Reading a nanobody interface on a Serratia DUF1883 protein

The surface this nanobody covers on the DUF1883 domain-containing protein from Serratia has two parts. One is a set of strands, including a stretch near the start of the chain, and the other is a neighboring helical patch.

Target sequence: MDFLHAQLHLKMGDVVEVHCDRPCTILLMDDAAFAGYTHGQPGRHHGGHCDELPARFTAPADGVWHVVIDAGQFNSALTHSINIYPVN

Starting nanobody sequence: EVQLVESGGGLVQPGGSLRLSCAASGFTFSDYLMSWVRQAPGKGLEWVATIFRDESRKYYVDSVKGRFTISRDNAKKSLYLQMNSLRAEDTAVYYCARLNTPDDSERTRKVDVHRGQGTLVTVSS

Here is the predicted structure of the unmutated complex.
């Protein structure tokens, strides 16, 4: 399985902003969801296919959060950025 | 060269137990989260369990919770799966899988999934 992944340490209320140079799938998920996702297991996540960019997520809780960015066959050519805006 | 070698599979009766091992080499084992996946006859790959670098973060597919325990020994570069109360539906080839462990910055990494050759577990009376 081929996708881009970043692990973030967030506080509840932090805003994660994701930019991509093309439409793509952008997800935010916890450890349990990410563990299954990497092997095709359905799980709870925030986000989905994004036609409107940037995508923005508010962290639902303190902890480790996983950002997944997937443009399919275009992953190796994808230009993207992730910005974190702390709640405080 | 990254290598993952699974062992410990075999034939076991329902209700029995097996312990799978995976010997890792060619990478810094302690930096990676690790998984077990399985493939039953005629089916696709199914995720079984994942253990993160700090070992206390363990996650399982619902069908094995309470029966299977994933563990790791970073000093021995080994991953384990203790399988108890085995059922016929647990019959599969079991694979050890390495996943990237990204740093906690905004920088992204391409997910790198590497699997071994597998070890066969057959649960049959």
């Amino acid at each position: 399985m081929d996708f881009l992944h970043a692990q973030l340490h967030l506080k509840m209320g932090d805003v994660v902003e994701v930019h991509c140079d093309r439409p793509c799938t952008i997800l935010l998920m916890d450890d349990a969801a990410f563990a299954g996702y990497t092997h095709g297991q359905p799980g709870r996540h925030h986000g989905g296919h994004c036609d409107e960019l940037p995508a923005r997520f508010t962290a639902p809780a303190d902890g480790v959060w996983h950002v997944v960015i997937d443009a399919g066959q275009f992953n190796s050519a994808l230009t993207h950025s992730i910005n974190i805006y702390p709640v405080n | 060269e990254v290598q993952l070698v699974e062992s410990g599979g075999g034939l076991v009766q329902p209700g029995g137990s097996l312990r799978l091992s995976c010997a890792a080499s060619g990478f810094t084992f302690s930096d990676y989260l690790m998984s077990w996946v399985r493939q039953a006859p005629g089916k696709g790959l199914e995720w079984v369990a994942t253990i993160f670098r700090d070992e206390s973060r363990k996650y399982y597919v619902d069908s094995v919770k309470g029966r299977f325990t994933i563990s790791r020994d970073n000093a021995k570069k080994s991953l384990y799966l203790q399988m108890n109360s085995l059922r016929a539906e647990d019959t599969a080839v079991y694979y050890c899988a390495r996943l990237n462990t990204p740093d906690d910055s905004e920088r992204t990494r391409k997910v790198d999934v590497h699997r071994g050759q597998g070890t066969l577990v057959t649960v049959s009376s």

Numbering runs sequentially along each chain, not by an antibody scheme. The binder's CDR3 loop lies along target residues D2 to Q7 and reaches H80, I82 and I84. Its CDR1 and CDR2 loops, with some framework, face the target's helical patch from D31 to H39. Every structure and binding outcome here is computed, not measured. Each mutant of the binder is compared with the parent, the best design up to that point.

Would you expect L to I at position 33, with L to I at position 99, to help this binder engage the target?

Prediction: Yes, it should help. Binder I99 keeps the leucine's contact with target T38 and adds H39, while position 33 only grazes target F34 either way. Isoleucine's earlier branch may fit the helix better at 99, though neither mutation is tested alone. This mutant becomes the parent.

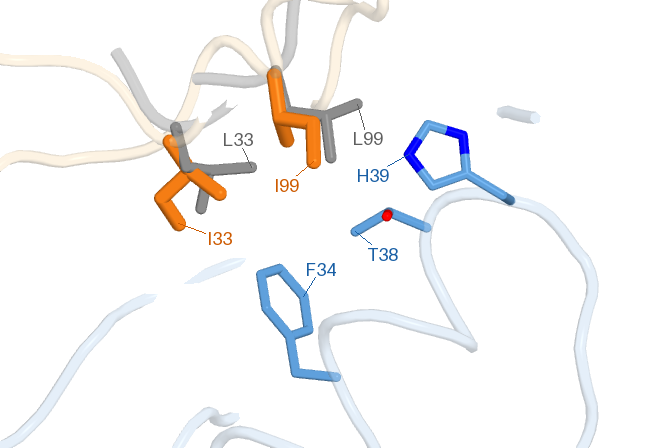
L to I at positions 33 and 99, with old side chains gray, new ones orange, and target F34, T38 and H39 blue. These views use one predicted model apiece and draw its polar contacts as dashes; the description keeps to bonds found in a majority of the models.

What's P to G at position 102 likely to do to binding?

Prediction: Likely enhance it. The proline rests against target H5, whereas glycine hydrogen-bonds to it through the backbone. Nearby, binder D104 gains hydrogen bonds to target Q7 and H9. Removing the ring frees a backbone NH and may let CDR3 settle against the strand. G102 is carried forward.

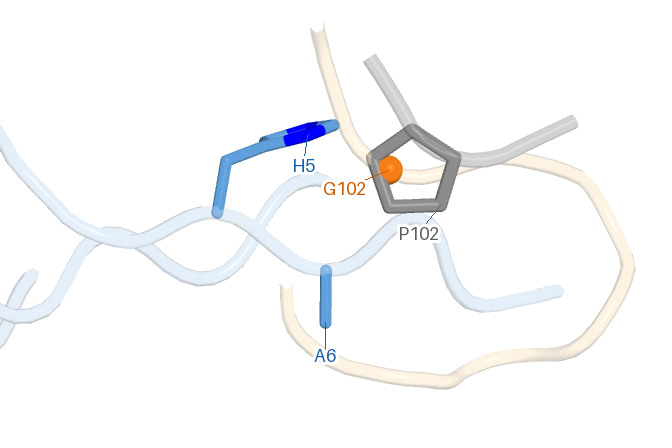
P to G at position 102, beside target H5 and A6.

Does binding get worse or better with T to Y at position 50 and T to S at position 108?

Prediction: Much worse, most likely. In the parent, binder T50 sits against target A35, and binder T108 touches target L4 and H5 and hydrogen-bonds to H80. The mutant cannot be placed reliably. Tyrosine may crowd the helix, or serine may lack a useful methyl group. The parent stays.

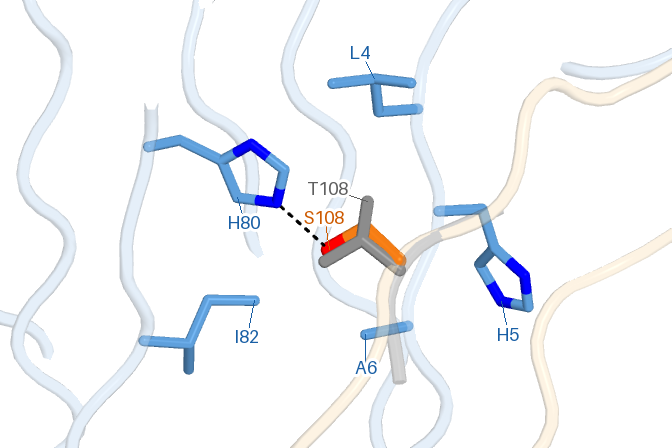
T to S at position 108, among target L4, H5, H80 and I82.

How does Y to K at position 59, with E to M at position 106, look for binding?

Prediction: Poor; modelled binding deteriorates sharply. Binder K59 still touches target D31 and A32 but lacks tyrosine's hydrogen bond to D31, so an opposite charge does not guarantee a salt bridge. Binder M106 keeps target I84 but loses L8. Contacts from binder F52 to target F34 and binder D104 to target Q7 also go. Either mutation could be responsible, and neither is kept.

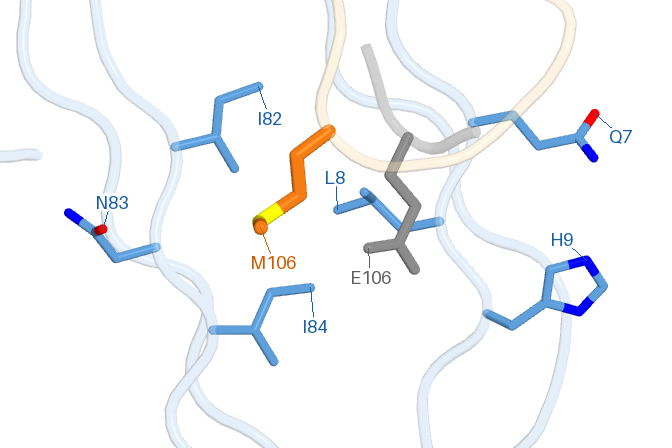
E to M at position 106, near target L8, I82 and I84.

What does F to N at position 52, with V to Y at position 111, do to affinity?

Prediction: It is expected to lower it greatly. Binder F52 lies against target D31, F34 and H66, while binder V111 pairs backbones with target F3 and touches H5. No dependable complex emerges for the mutant, so the loss of a ring at 52 and extra bulk at 111 both remain suspects.

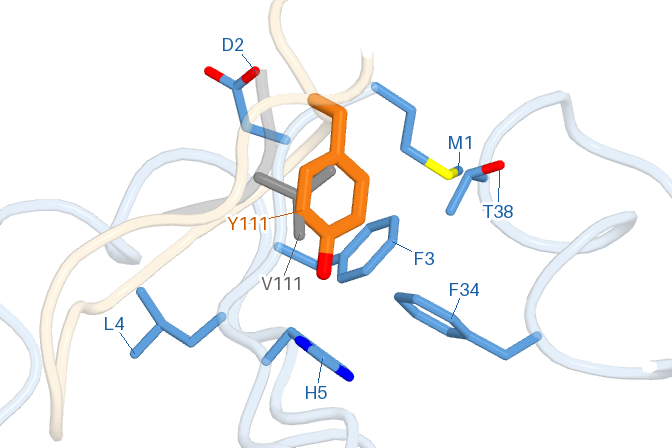
V to Y at position 111, overlaid on the parent's pose near target F3, H5 and F34.

After R to Q at position 57 and D to I at position 104, does the binder attach better?

Prediction: No, it should attach far less well. The mutant's placement is uncertain. Neutral glutamine cannot reproduce binder R57's salt bridge with target D31, and isoleucine's side chain cannot make binder D104's hydrogen bonds to target Q7 and H9. The parent is unchanged.

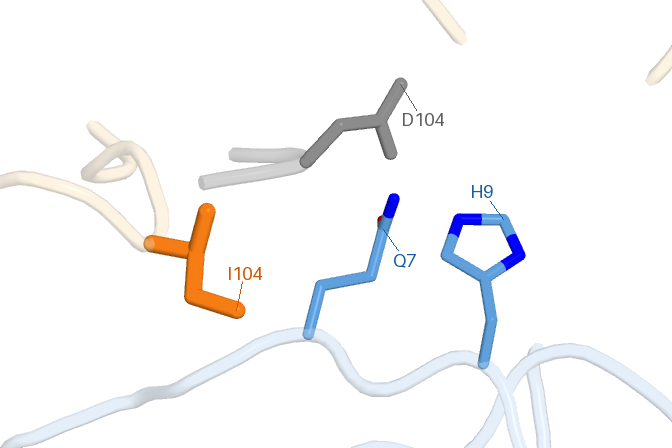
D to I at position 104, overlaid on the parent's pose beside target Q7 and H9.

Would you expect D to S at position 104, with R to K at position 109, to help engagement?

Prediction: No, modelled engagement seems unaffected. Binder K109 keeps the backbone pairing with target H5, which needs no particular side chain. Binder S104 gives up the hydrogen bonds to target Q7 and H9, and binder E106 slips off target L8. Those contacts therefore appear dispensable, which points toward position 57 in the previous mutant. Neither mutation is kept.

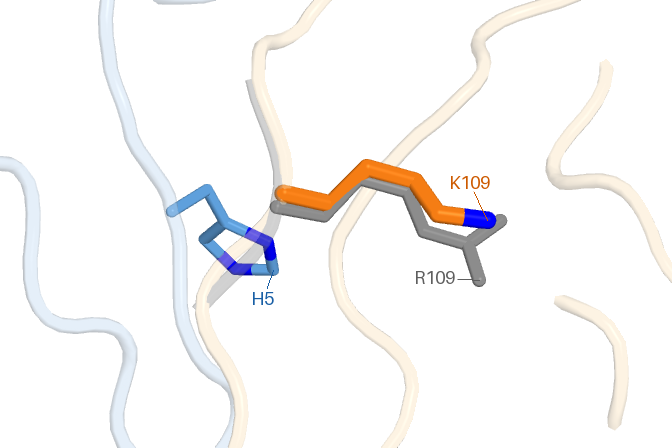
R to K at position 109, beside target H5.

What are S to N at position 35 and R to Q at position 57 likely to do to binding?

Prediction: Likely diminish it severely. Binder S35 nestles against target H39 and hydrogen-bonds to it, in a space that may be tight for asparagine. Glutamine again removes the charge facing target D31. With no trustworthy pose for the mutant, both explanations are tentative.

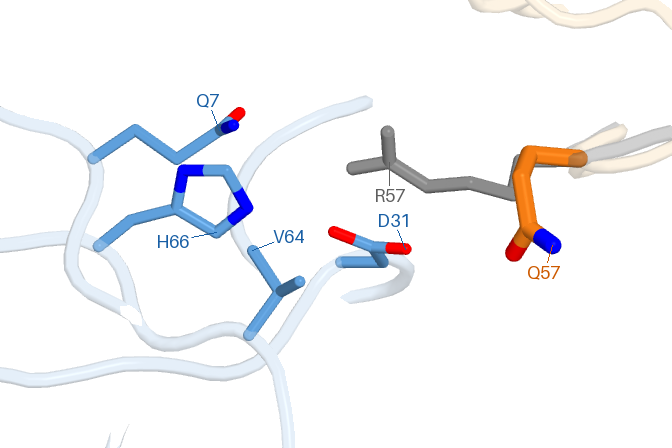
R to Q at position 57, overlaid on the parent's pose near target D31, V64 and H66.

Does binding get worse or better with R to S at position 57 and G to P at position 102?

Prediction: Far worse, most likely. Binder S57 scarcely reaches target D31, and proline removes the backbone hydrogen bond to target H5. Binder Y59 picks up target A35 but loses its bond to D31, while binder F52 leaves target F34 and binder D104 stops bonding to target H9. Both loops seem disturbed, and the parent stays.

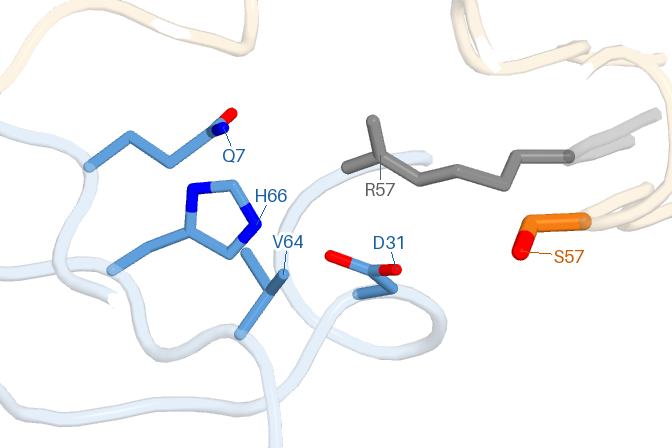
R to S at position 57, near target D31, V64 and H66.

How does S to T at position 35, with G to E at position 102, look for binding?

Prediction: Poor; computed binding deteriorates. Binder T35 keeps a hydroxyl but has no lasting contact with target H39, perhaps because of its added methyl. Binder E102 trades the backbone bond to target H5 for a hydrogen bond to Q7. Binder D104 loses its own bond to target Q7, and binder T101 leaves target F34. The cost cannot be assigned to one mutation.

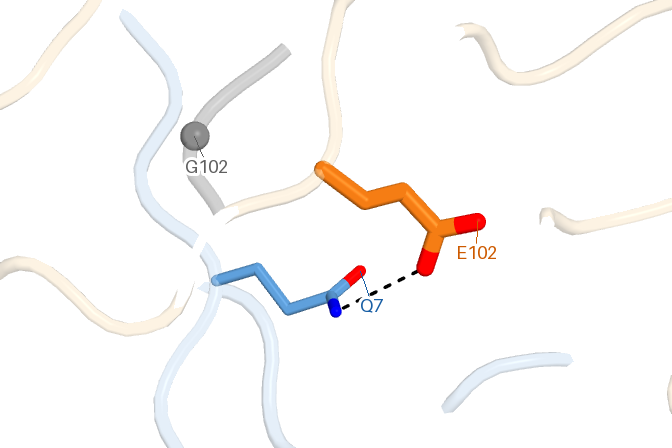
G to E at position 102, beside target Q7, with the parent overlaid on the mutant's pose.

What does E to T at position 106 do to the binder's affinity?

Prediction: It is expected to raise it. The glutamate touches target L8 and I84, whereas threonine sits against I82 and I84. Next door, binder S105 gains backbone pairing with target Q7. A short, branched, uncharged residue plausibly suits these nonpolar neighbors and encourages a strand-like backbone. This mutant becomes the parent.

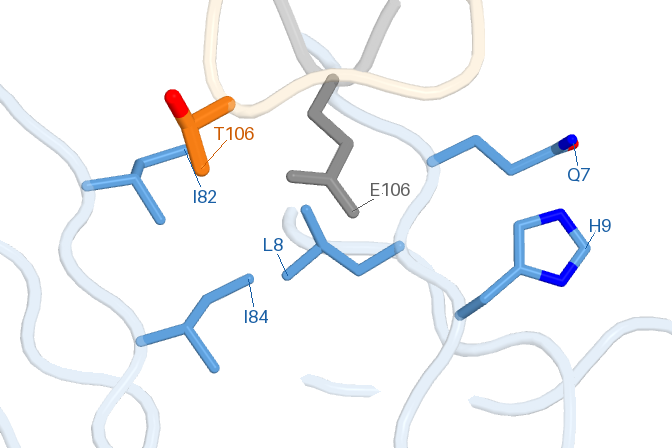
E to T at position 106, near target Q7, L8, I82 and I84.

After R to W at position 57, does the binder attach better than before?

Prediction: No, it should attach much less well. In the parent, binder R57 forms a salt bridge with target D31 and leans on V64. With tryptophan, no convincing pose is found. This single mutation shows that the position matters, probably because a rigid, neutral ring cannot replace a long, flexible, positive side chain.

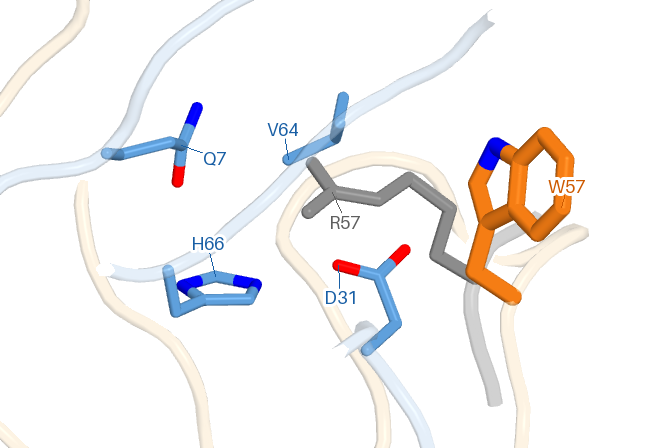
R to W at position 57, near target D31, V64 and H66.

Would you expect T to R at position 108 to help the binder engage?

Prediction: No, it should hinder engagement badly. Binder T108 fits among target L4, H5 and H80, hydrogen-bonding to H80, but arginine only brushes L4. Binder S105 also loses its pairing with target Q7, and binder T106 leaves target I82 and I84. The long, charged side chain seems to pry this stretch of CDR3 away.

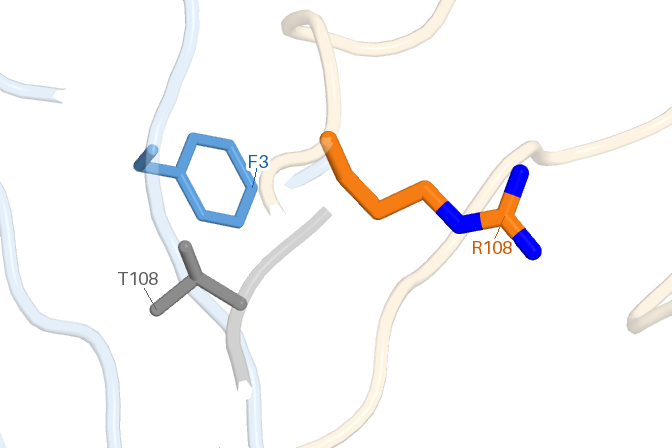
T to R at position 108, with target F3 drawn and the parent overlaid on the mutant's pose.

What's S to D at position 105 likely to do to binding?

Prediction: Likely nothing. Serine and aspartate make the same backbone hydrogen bond with target Q7. Because the contact runs through the main chain, the added charge apparently matters little. The parent keeps S105.

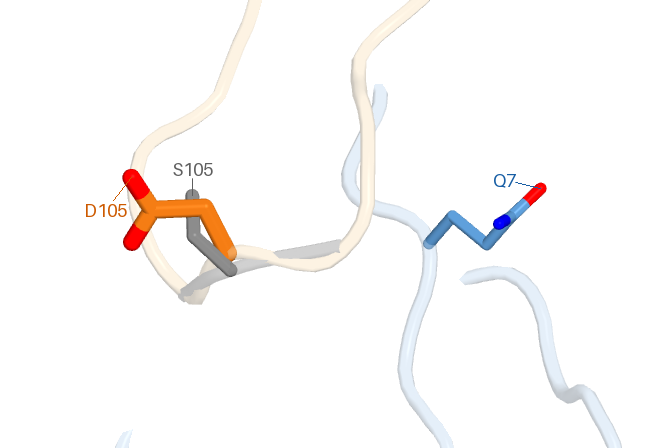
S to D at position 105, beside target Q7.

Does binding get worse or better with F to L at position 52?

Prediction: Worse, most likely. Leucine still touches target D31 but loses F34 and H66. New contacts from binder R53 to target Q7 and binder Y59 to target A35 do not make up the difference. The broad aromatic ring seems better able to span this site, and F52 stays.

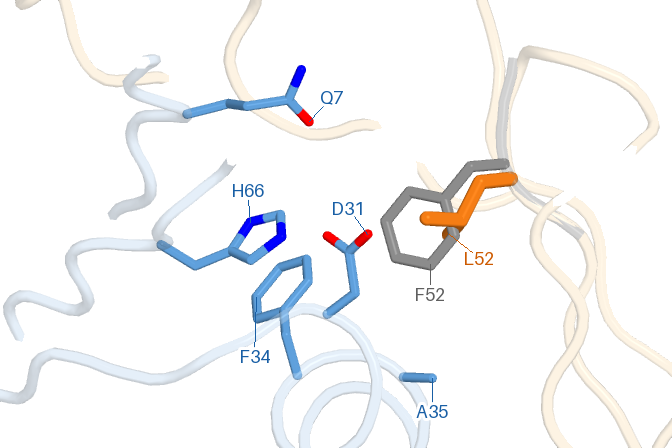
F to L at position 52, among target D31, F34 and H66.

How does R to N at position 57, with G to P at position 102, look for binding?

Prediction: Poor; modelled binding weakens. Binder N57 offers target D31 a hydrogen bond in place of the salt bridge and loses V64. Binder P102 touches target H5 and A6 without glycine's backbone bond. Binder T50 and Y59 gain contacts with target A35, but binder Y59 stops bonding to target D31, and binder F52 and T101 leave target F34. Asparagine's bond may explain why the drop is milder than with serine, though the parents differ.

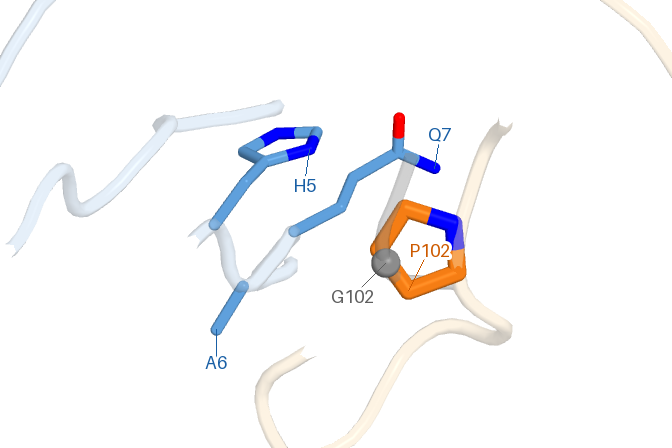
G to P at position 102, beside target H5, A6 and Q7.

What does T to M at position 50, with I to R at position 99, do to affinity?

Prediction: It is expected to lower it greatly. Binder T50 rests on target A35, and binder I99 on target T38 and H39. Both replacements are longer and may crowd the helix, with arginine adding a charge as well. No reliable pose is available to tell these causes apart, and the parent stays.

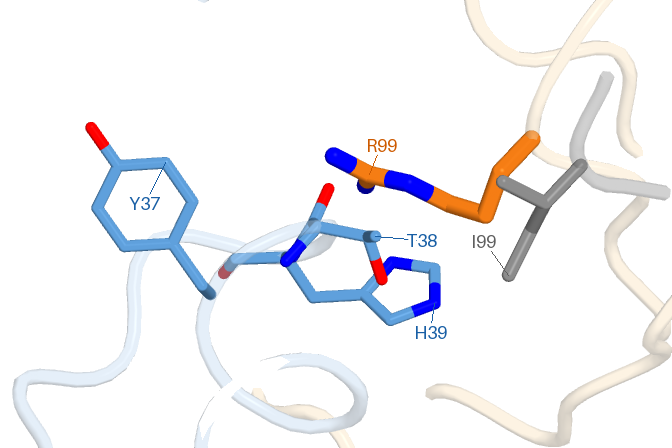
I to R at position 99, overlaid on the parent's pose near target Y37, T38 and H39.

The best design in this series carries L to I at positions 33 and 99, P to G at position 102 and E to T at position 106. It is predicted to bind far better than the start, with a confidently modelled interface.

Final sequence: EVQLVESGGGLVQPGGSLRLSCAASGFTFSDYIMSWVRQAPGKGLEWVATIFRDESRKYYVDSVKGRFTISRDNAKKSLYLQMNSLRAEDTAVYYCARINTGDDSTRTRKVDVHRGQGTLVTVSS

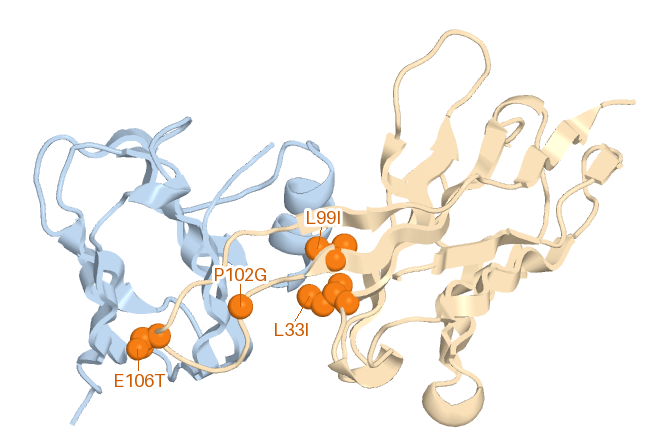
The whole final complex, with the target pale blue, the binder pale orange and side chains that differ from the start as orange spheres.

Along the target's strands, the predictions favor a CDR3 that pairs through its backbone, with binder positions 105, 109 and 111 meeting target Q7, H5 and F3, respectively. They prefer glycine at binder position 102, threonine at 106 against target I82 and I84, and threonine at 108 beside target H80. Binder K110 adds a salt bridge to target D2, though it is never varied. Binder positions 104, 105 and 109 tolerate the polar replacements tried.

Around target D31, the predictions favor the binder's long, positive R57, aromatic F52 and hydrogen-bonding Y59. Further along the helical patch, they favor the binder's small S35, compact T50 and nonpolar I99, beside the unvaried framework contacts V37 and W47. The evidence for binder positions 35, 50, 59 and 99 comes only from paired mutations, as does the case against tyrosine at 111. The clearest things to avoid are replacing the binder's arginine at 57, removing its ring at 52, restoring proline at 102 and putting a long, charged side chain at 108.